# Nanobody variants against a bacterial response regulator receiver protein

The starting design is a 121-residue nanobody that sits against helices and a strand of its target, a bacterial response regulator receiver protein. All structures and outcomes here are computed, with a prediction rather than an assay deciding each comparison.

Target sequence: MPRVLIIDDSAVERKIIAKVMTTLGYSILEANDGEEGEEKAKSAKPDIIVLDVVMPKKDGYQVCRNLKKMPETANIPVIMITSKNQESDKFWGLKQGAIAYIVKPFNEQDLVAAVTQAMA

Starting nanobody, numbered sequentially rather than by an antibody scheme: EVQLVESGGGVVQPGGSLRLSCAASGFQFGIIQMYWYRQAAGIERELIASIFMGPPPKYVDSVKGRFTISRDNSENTMYLQMNSLRAEDTGLYYCAAKIVNLRSIELGLYWGQGTLVTVSS

Folding the sequences together gives this model.
């Protein structure tokens, strides 16, 4: 049973993402900030990470970069979901090692498409 | 590169049938959500049918029972069987795919060039 780690400071957003991922057959791990997210990625080694960029203190770009630097988490695919929609924002997500970048607002099918393609 | 190429459009009488094809390349076809849209003159492009690997196809009410979307993963081709055509079905028909771009990592909707369907007596 594959596991997703959802890293987002919004409980409402985490519930929305968790519902989609449960429908796809994932078990759910959650973190409400970047530091918790990094710790859970290391300890639980999820199969995929869904990561909000805009978070207090440590943003999702920094989280993704840190995960890609550590051998134990570097190979975990990271999907970014964020309100940041400028071309430079998207390019920066690519440079941090994310494999998909979804701009909010998103529908459930957007996340399904990204996850399906990432895990194929 | 992602390519979507529609074909099968033409002129047909009311009540007639057409089968549209969308040949796809540049992505893993069987796992991608695919769509048919149409655009009548002076109107915004509208979604008419969608197909994905798991759930049954979905249709807008105006085409339900008349149009059937399908796909052949071995041929990387999606189809739209259009029966009982009406004058209001006249328009450009586009296939589309929702794909994460491998170079930019951005999720986007990719379009073909369209194929023209004209229903007139």
């Amino acid at each position: 049973m594959p596991r997703v780690l959802i890293i987002d400071d919004s409980a409402v957003e985490r519930k929305i993402i968790a519902k989609v991922m449960t429908t796809l057959g994932y078990s759910i791990l959650e973190a409400n900030d970047g530091e918790e997210g990094e710790e859970k990625a290391k300890s639980a080694k999820p199969d995929i990470i869904v990561l909000d960029v805009v978070m207090p203190k440590k943003d999702g770009y920094q989280v993704c970069r840190n995960l890609k630097k550590m051998p134990e988490t570097a190979n975990i695919p990271v999907i970014m979901i964020t309100s940041k929609n400028q071309e430079s924002d998207k390019f920066w997500g690519l440079k941090q090692g994310a494999i998909a970048y979804i701009v909010k607002p998103f529908n459930e099918q957007d996340l399904v498409a990204a996850v399906t393609q990432a895990m194929a | 590169e992602v390519q979507l190429v529609e074909s099968g459009g033409g002129v047909v009488q009311p009540g007639g049938s057409l089968r549209l094809s969308c040949a796809a390349s540049g992505f893993q076809f069987g796992i991608i959500q695919m769509y048919w849209y149409r655009q009548a003159a002076g109107i915004e492009r509208e979604l008419i049918a969608s197909i994905f690997m798991g759930p049954p196809p979905k249709y807008v009410d105006s085409v339900k029972g008349r149009f059937t979307i399908s796909r052949d993963n071995s041929e990387n081709t999606m189809y739209l069987q259009m029966n009982s055509l009406r004058a209001e079905d006249t328009g450009l028909y586009y296939c589309a795919a929702k794909i994460v771009n491998l170079r930019s990592i951005e999720l986007g909707l990719y379009w073909g060039q369209g194929t023209l369907v004209t229903v007139s007596s």

In CDR3, binder I105 and L107 make backbone hydrogen bonds with target strand residue Y101, while binder K98 and E106 form salt bridges with target D110 and K90, respectively. CDR1 and CDR2 meet the helix carrying target Q109, V112 and Q117. Each step modifies the template, meaning the best design so far.

## CDR2 and the CDR3 loop

Step 1 is F52L/E106G. Binder F52 rests against target V112, and binder E106 pairs with target K90 near the like-charged target E87. The combination is predicted to impair binding severely, and the template stays. No reliable pose emerges. A lost ring, a lost salt bridge or a floppier loop could each contribute.

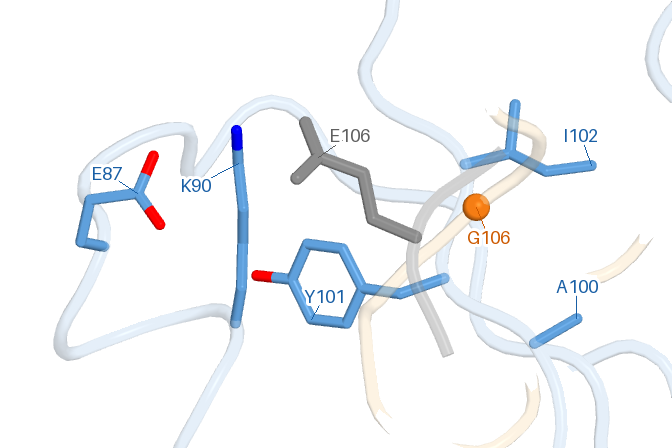
E106G, overlaid on the template's pose near target E87, K90 and Y101, with the old side chain gray, the new residue orange and target residues blue. The close-ups each come from a single predicted structure, whose polar contacts are dashed; the text follows the consensus of the predictions, so the two can differ.

Step 2 is I99T, at a binder residue that only grazes target Q117. Carrying I99T, the binder is predicted to attach far less firmly. Its placement becomes uncertain. So slight a contact does not explain this, and the isoleucine may instead support the shape of CDR3.

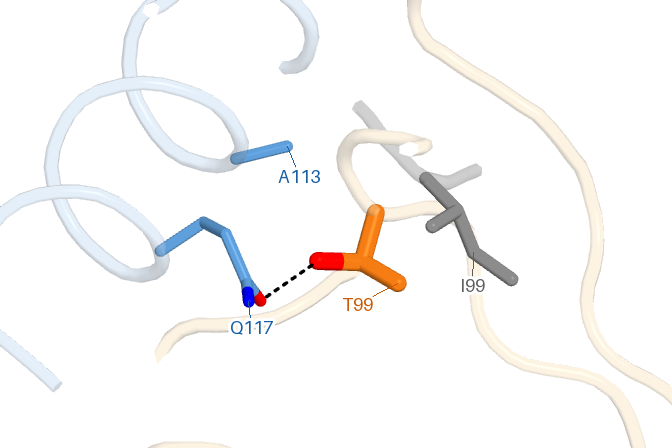
Binder I99T beside target A113 and Q117.

Step 3 is P55R, replacing a CDR2 proline with no consistent target contact. The result is predicted to be a far better binder, and it becomes the template. R55 forms a salt bridge with target E108, plausibly the main gain. Binder Q28 and I32 also acquire contact with target T116, and binder I31 with target V112, while binder L107 loses its backbone hydrogen bond to target Y101.

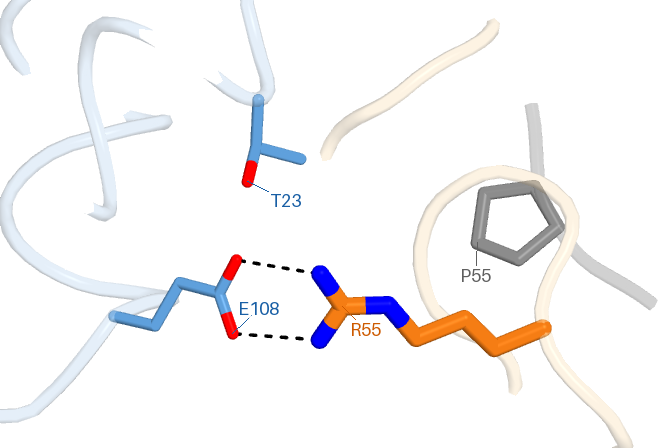
Binder P55R beside target T23 and E108.

Step 4 evaluates F52W/I105R. Binder F52 now lies against target E108, Q109 and V112, and binder I105 nestles among target L94, A98, I99, A100 and Y101. This variant is predicted to bind far more weakly than the template. It has no dependable pose. Arginine may suit the nonpolar patch poorly, or tryptophan may crowd the helix.

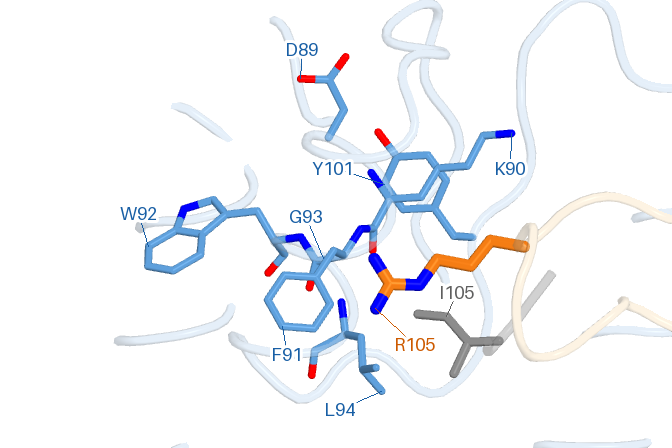
Binder I105R, overlaid on the template's pose near target K90, G93, L94 and Y101.

Step 5 is L102I/L107V. Binder L102 has no persistent target contact, while binder L107 touches target I102 and D110. In the modelled complex, the variant binds more favorably, so both substitutions join the template.

Binder I102 brushes target Q117, and binder V107 keeps target D110 but leaves target I102. Binder K98 gains contact with target Q109, while binder Q28 eases away from target T116. The two beta-branched side chains may steady CDR3, though neither can be credited alone.

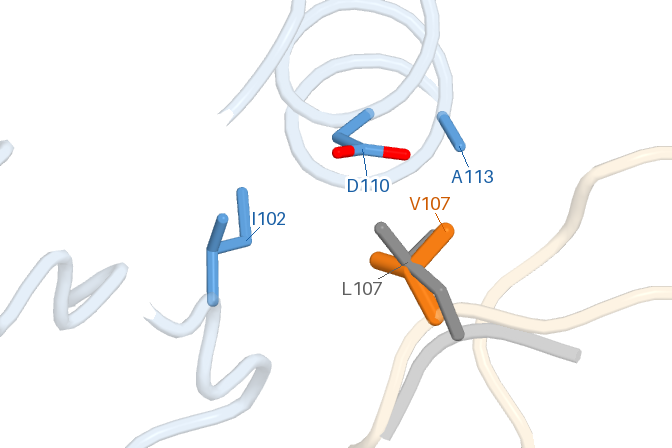
Binder L107V beside target I102, D110 and A113.

Step 6 is R55N/V107F. Binder R55 pairs with target E108, and binder V107 sits against target D110. Together the substitutions are expected to weaken binding greatly, and neither is kept. The complex is poorly defined. Asparagine lacks the charge for the salt bridge, and phenylalanine may be too bulky where leucine and valine both fit.

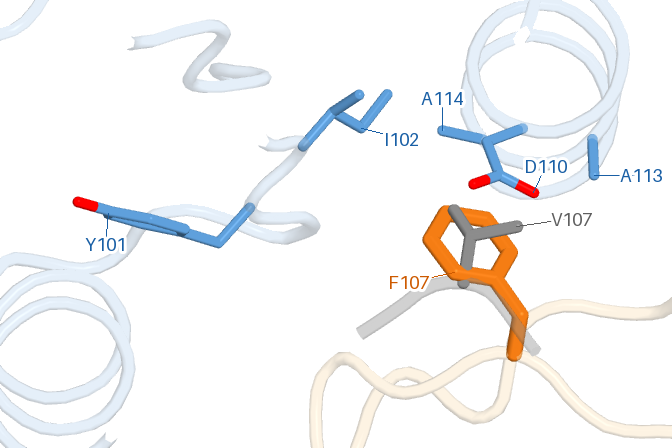
Binder V107F among target Y101, I102, D110, A113 and A114.

## CDR1 and the rim of the interface

Step 7 is I102S, changing the binder isoleucine that skims target Q117. With serine there, the binder is expected to attach much less firmly. It cannot be placed with confidence. Since leucine and isoleucine are both tolerated with little or no target contact, nonpolar bulk here may matter mainly within the loop.

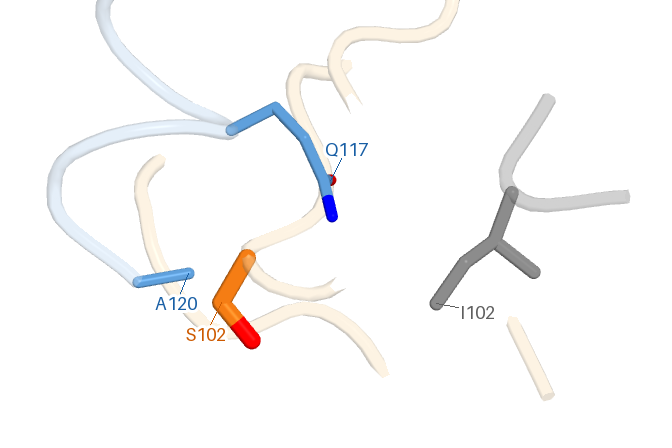
Binder I102S, superimposed on the template's pose near target Q117 and A120.

Step 8 is I31T/R103W. Binder I31 leans on target V112, and binder R103 just reaches target L94. The prediction is a far poorer binder than the template. No clear arrangement results. Threonine may weaken a nonpolar contact, or tryptophan may disturb CDR3 by replacing a flexible, charged side chain with a rigid ring system.

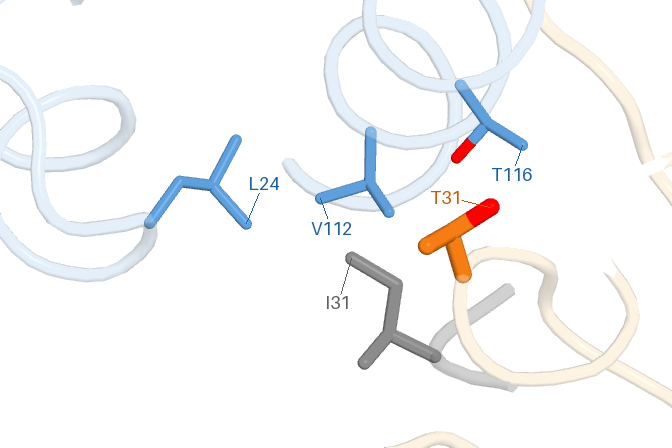
Binder I31T, overlaid on the template's pose near target L24, V112 and T116.

Step 9 evaluates Q28F/V107K. Binder Q28 lightly touches target T116, and binder V107 contacts target D110. Predicted binding is far weaker than the template's. The pose is unresolved. Lysine might seem suited to target D110, but binder K98 already pairs with that aspartate, so another positive charge could be unwelcome. The phenylalanine may also contribute.

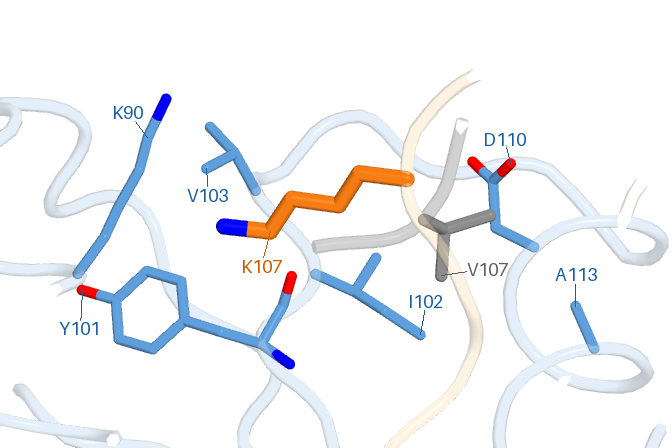
Binder V107K, superimposed on the template's pose near target Y101, I102 and D110.

## CDR3 along the target strand and its flanking helices

Step 10 is I105V, shortening the binder side chain that lies among target L94, A98, I99, A100 and Y101. In the computed complex, this variant binds less favorably, and the template is unchanged. V105 retains the backbone hydrogen bond to target Y101 but loses packing against target A98 and Y101. Binder I32 gains contact with target A113, apparently too little to offset a less completely filled patch.

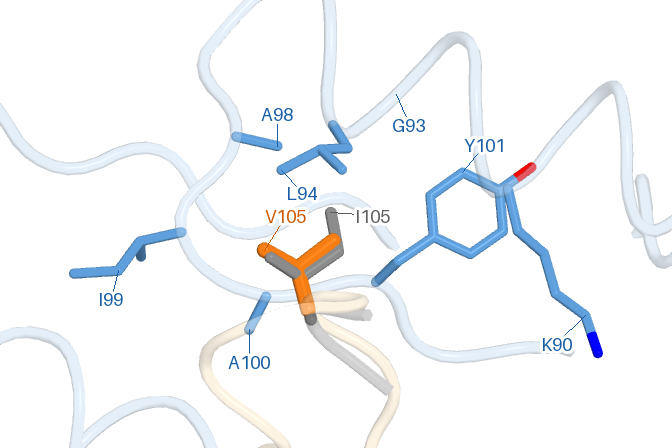
Binder I105V among target L94, A98, I99, A100 and Y101.

Step 11 is K98R/I105V. Binder K98 lies against target Q109 and D110, forming a salt bridge with the latter, and binder I105 fills the patch just described. The pair is predicted to impair binding greatly.

R98 keeps the salt bridge and the target Q109 contact but no longer fits snugly against target D110, while V105 repeats its step 10 contacts. The loss exceeds that of I105V alone, suggesting that arginine's broad tip fits less well than lysine despite having the same charge.

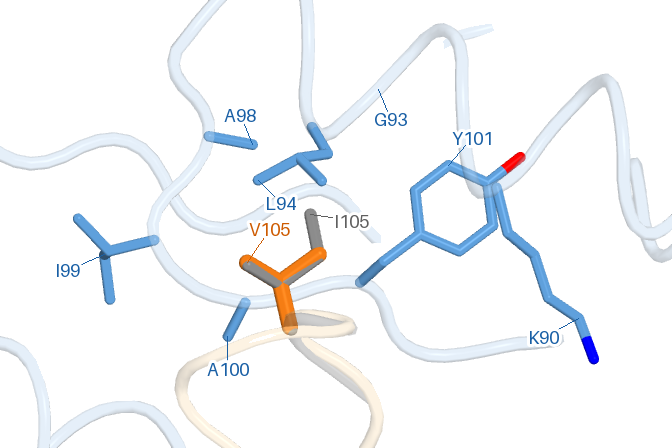
Binder I105V in the K98R/I105V variant, near target L94, A98 and Y101.

Step 12 is I99N/E106Y. Binder I99 now grazes target A113, and binder E106 still pairs with target K90. Carrying both substitutions, the binder is predicted to hold far less firmly. No trustworthy pose is found. Tyrosine cannot form the salt bridge, and asparagine may unsettle the loop, as suspected for threonine in step 2. Their shares cannot be separated.

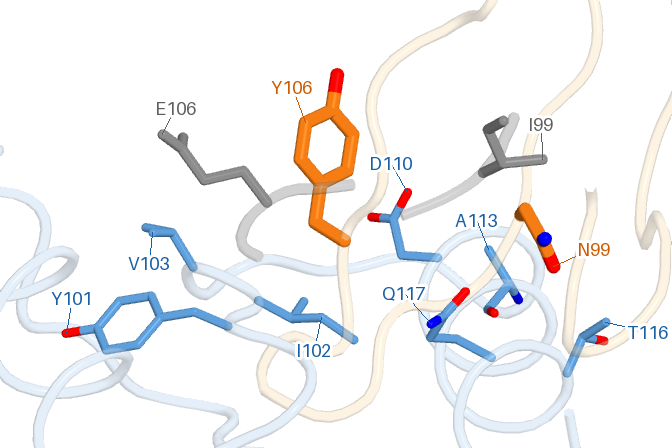
Binder I99N/E106Y, overlaid on the template's pose near target Y101, D110, A113 and Q117.

Step 13 is R55H/V100A. Binder R55 bridges to target E108, while binder V100 sits between target A100 on the strand and target A114 and Q117 on the helix. The variant is expected to be a much poorer binder. Its position on the target is uncertain. Mostly neutral histidine would replace arginine poorly in an ion pair, and alanine may leave a gap.

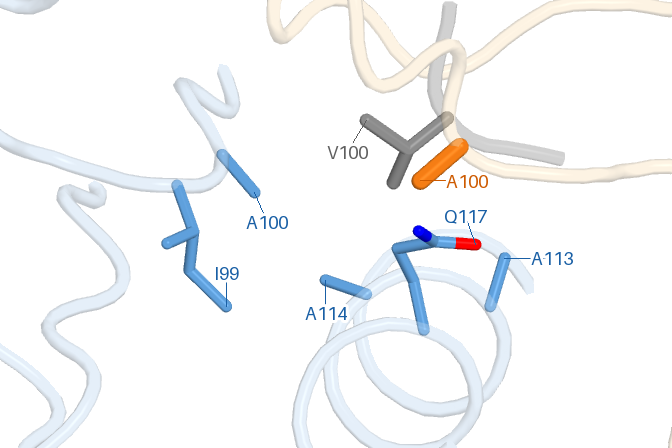
Binder V100A among target I99, A100, A113, A114 and Q117.

## The helix face around target E108 and Q109

Step 14 evaluates F52Y, adding a hydroxyl to the binder ring that meets target E108, Q109 and V112. This binder is computed to bind far more weakly than the template. It lacks a reliable pose. One explanation is that the ring sits too tightly to make room for a hydroxyl or offer it a hydrogen-bond partner.

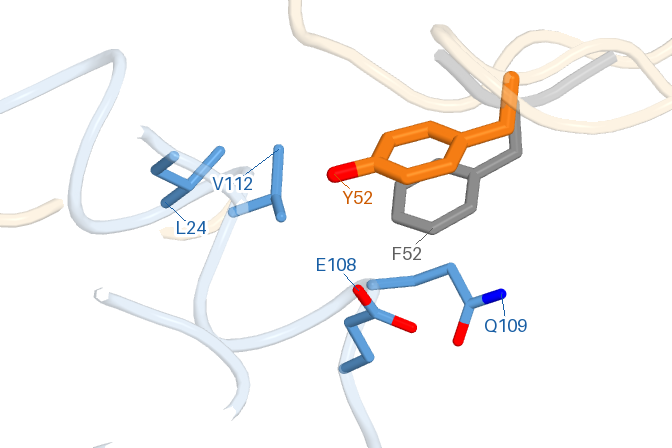
Binder F52Y, superimposed on the template's pose near target L24, E108, Q109 and V112.

Step 15 is R55P, returning the binder partner of target E108 to its starting proline. In the model, this variant binds far less favorably. The complex is no longer well defined. This mirrors step 3 and supports a role for the salt bridge, although proline's backbone constraint may also matter. L102I/L107V does not make up for the missing arginine.

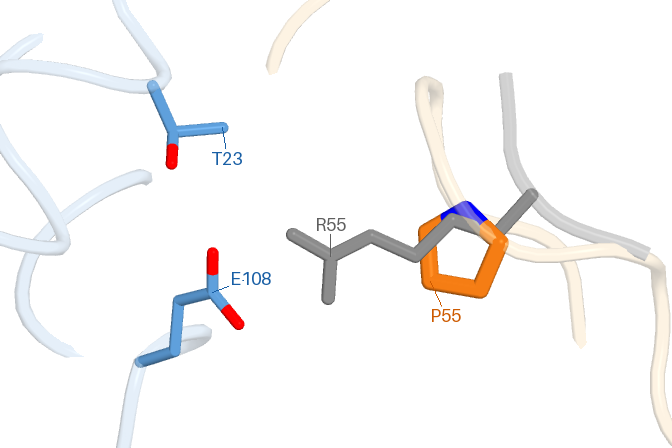
Binder R55P, overlaid on the template's pose near target T23 and E108.

Step 16 is M53V/I102H. Binder M53 makes glancing contact with target T23, L24, E108 and V112, as binder I102 does with target Q117. The pair is predicted to reduce binding sharply. No convincing pose appears. Valine lacks methionine's reach, and histidine may remove the nonpolar support suggested by step 7, so either could be responsible.

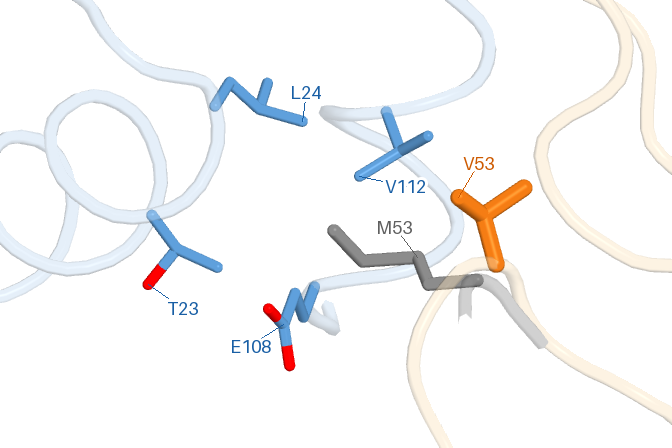
Binder M53V, superimposed on the template's pose near target T23, L24, E108 and V112.

Step 17 is F52L/R103Y. Binder F52 covers target E108, Q109 and V112, while binder R103 brushes target L94. With these substitutions, the binder is expected to attach far less firmly. Its contacts cannot be assigned reliably. F52L also appears in step 1, suggesting that leucine replaces the flat ring poorly, but it is never tested alone.

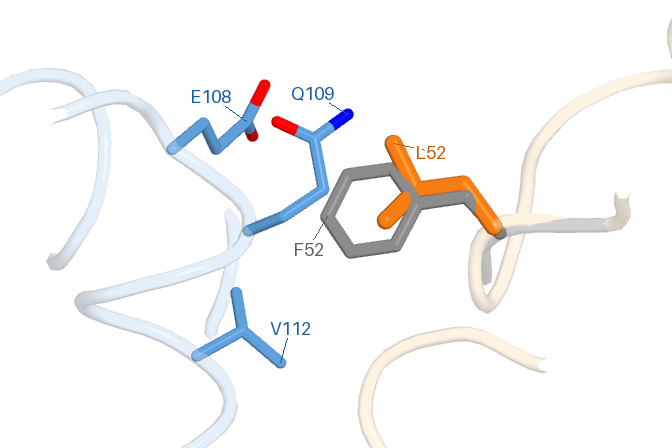
Binder F52L, overlaid on the template's pose near target E108, Q109 and V112.

Step 18 is Q33S, at the CDR1 glutamine that lies against target Q109 and hydrogen-bonds to it. This is predicted to be a far poorer binder, and the template stands. The pose is doubtful. Serine can also form hydrogen bonds, but it is probably too short to reach the same partner.

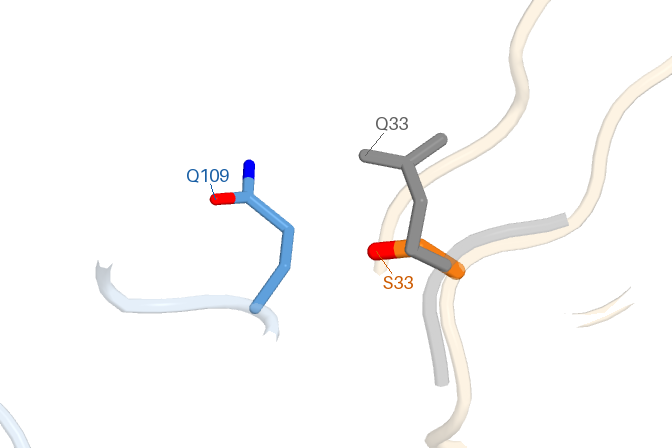
Binder Q33S, superimposed on the template's pose near target Q109.

## The interface as a whole

The best design is the step 5 template, P55R/L102I/L107V. It has a confidently modelled interface and is predicted to bind far better than the start.

Final sequence: EVQLVESGGGVVQPGGSLRLSCAASGFQFGIIQMYWYRQAAGIERELIASIFMGRPPKYVDSVKGRFTISRDNSENTMYLQMNSLRAEDTGLYYCAAKIVNIRSIEVGLYWGQGTLVTVSS

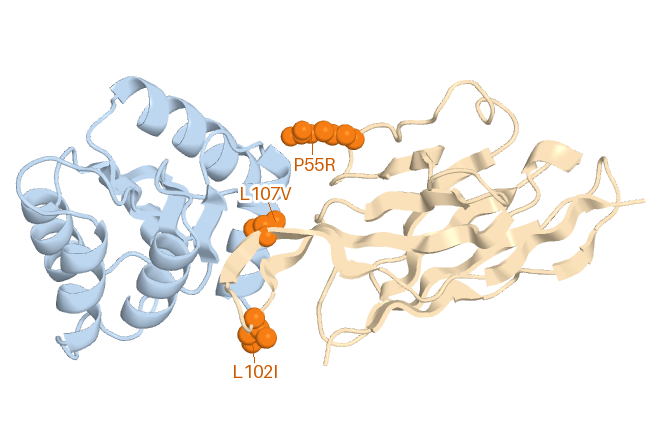
The final complex, with the target pale blue, the binder pale orange and side chains that differ from the start as orange spheres.

The predictions favor a binder that meets the target's acidic helix residues with positive charges: arginine at 55 for target E108 and lysine at 98 for target D110. On the same helix, they favor phenylalanine at binder 52 and a glutamine at binder 33 that reaches target Q109. At the strand, binder 105 does better as isoleucine than valine, covering the nonpolar patch while its backbone bonds to target Y101.

Binder 99 and 102 appear to need nonpolar side chains despite scant target contact. Binder I31, V100 and V107 supply compact packing, and binder E106 pairs with target K90, although these positions are varied only alongside others.

The predictions argue against removing the charge at binder 55, adding a hydroxyl at 52, shortening 33 or 105, exchanging lysine for arginine at 98, or placing small polar residues at 99 or 102. Even conservative substitutions can cost predicted binding here, so side chains need to match this surface in shape as well as charge.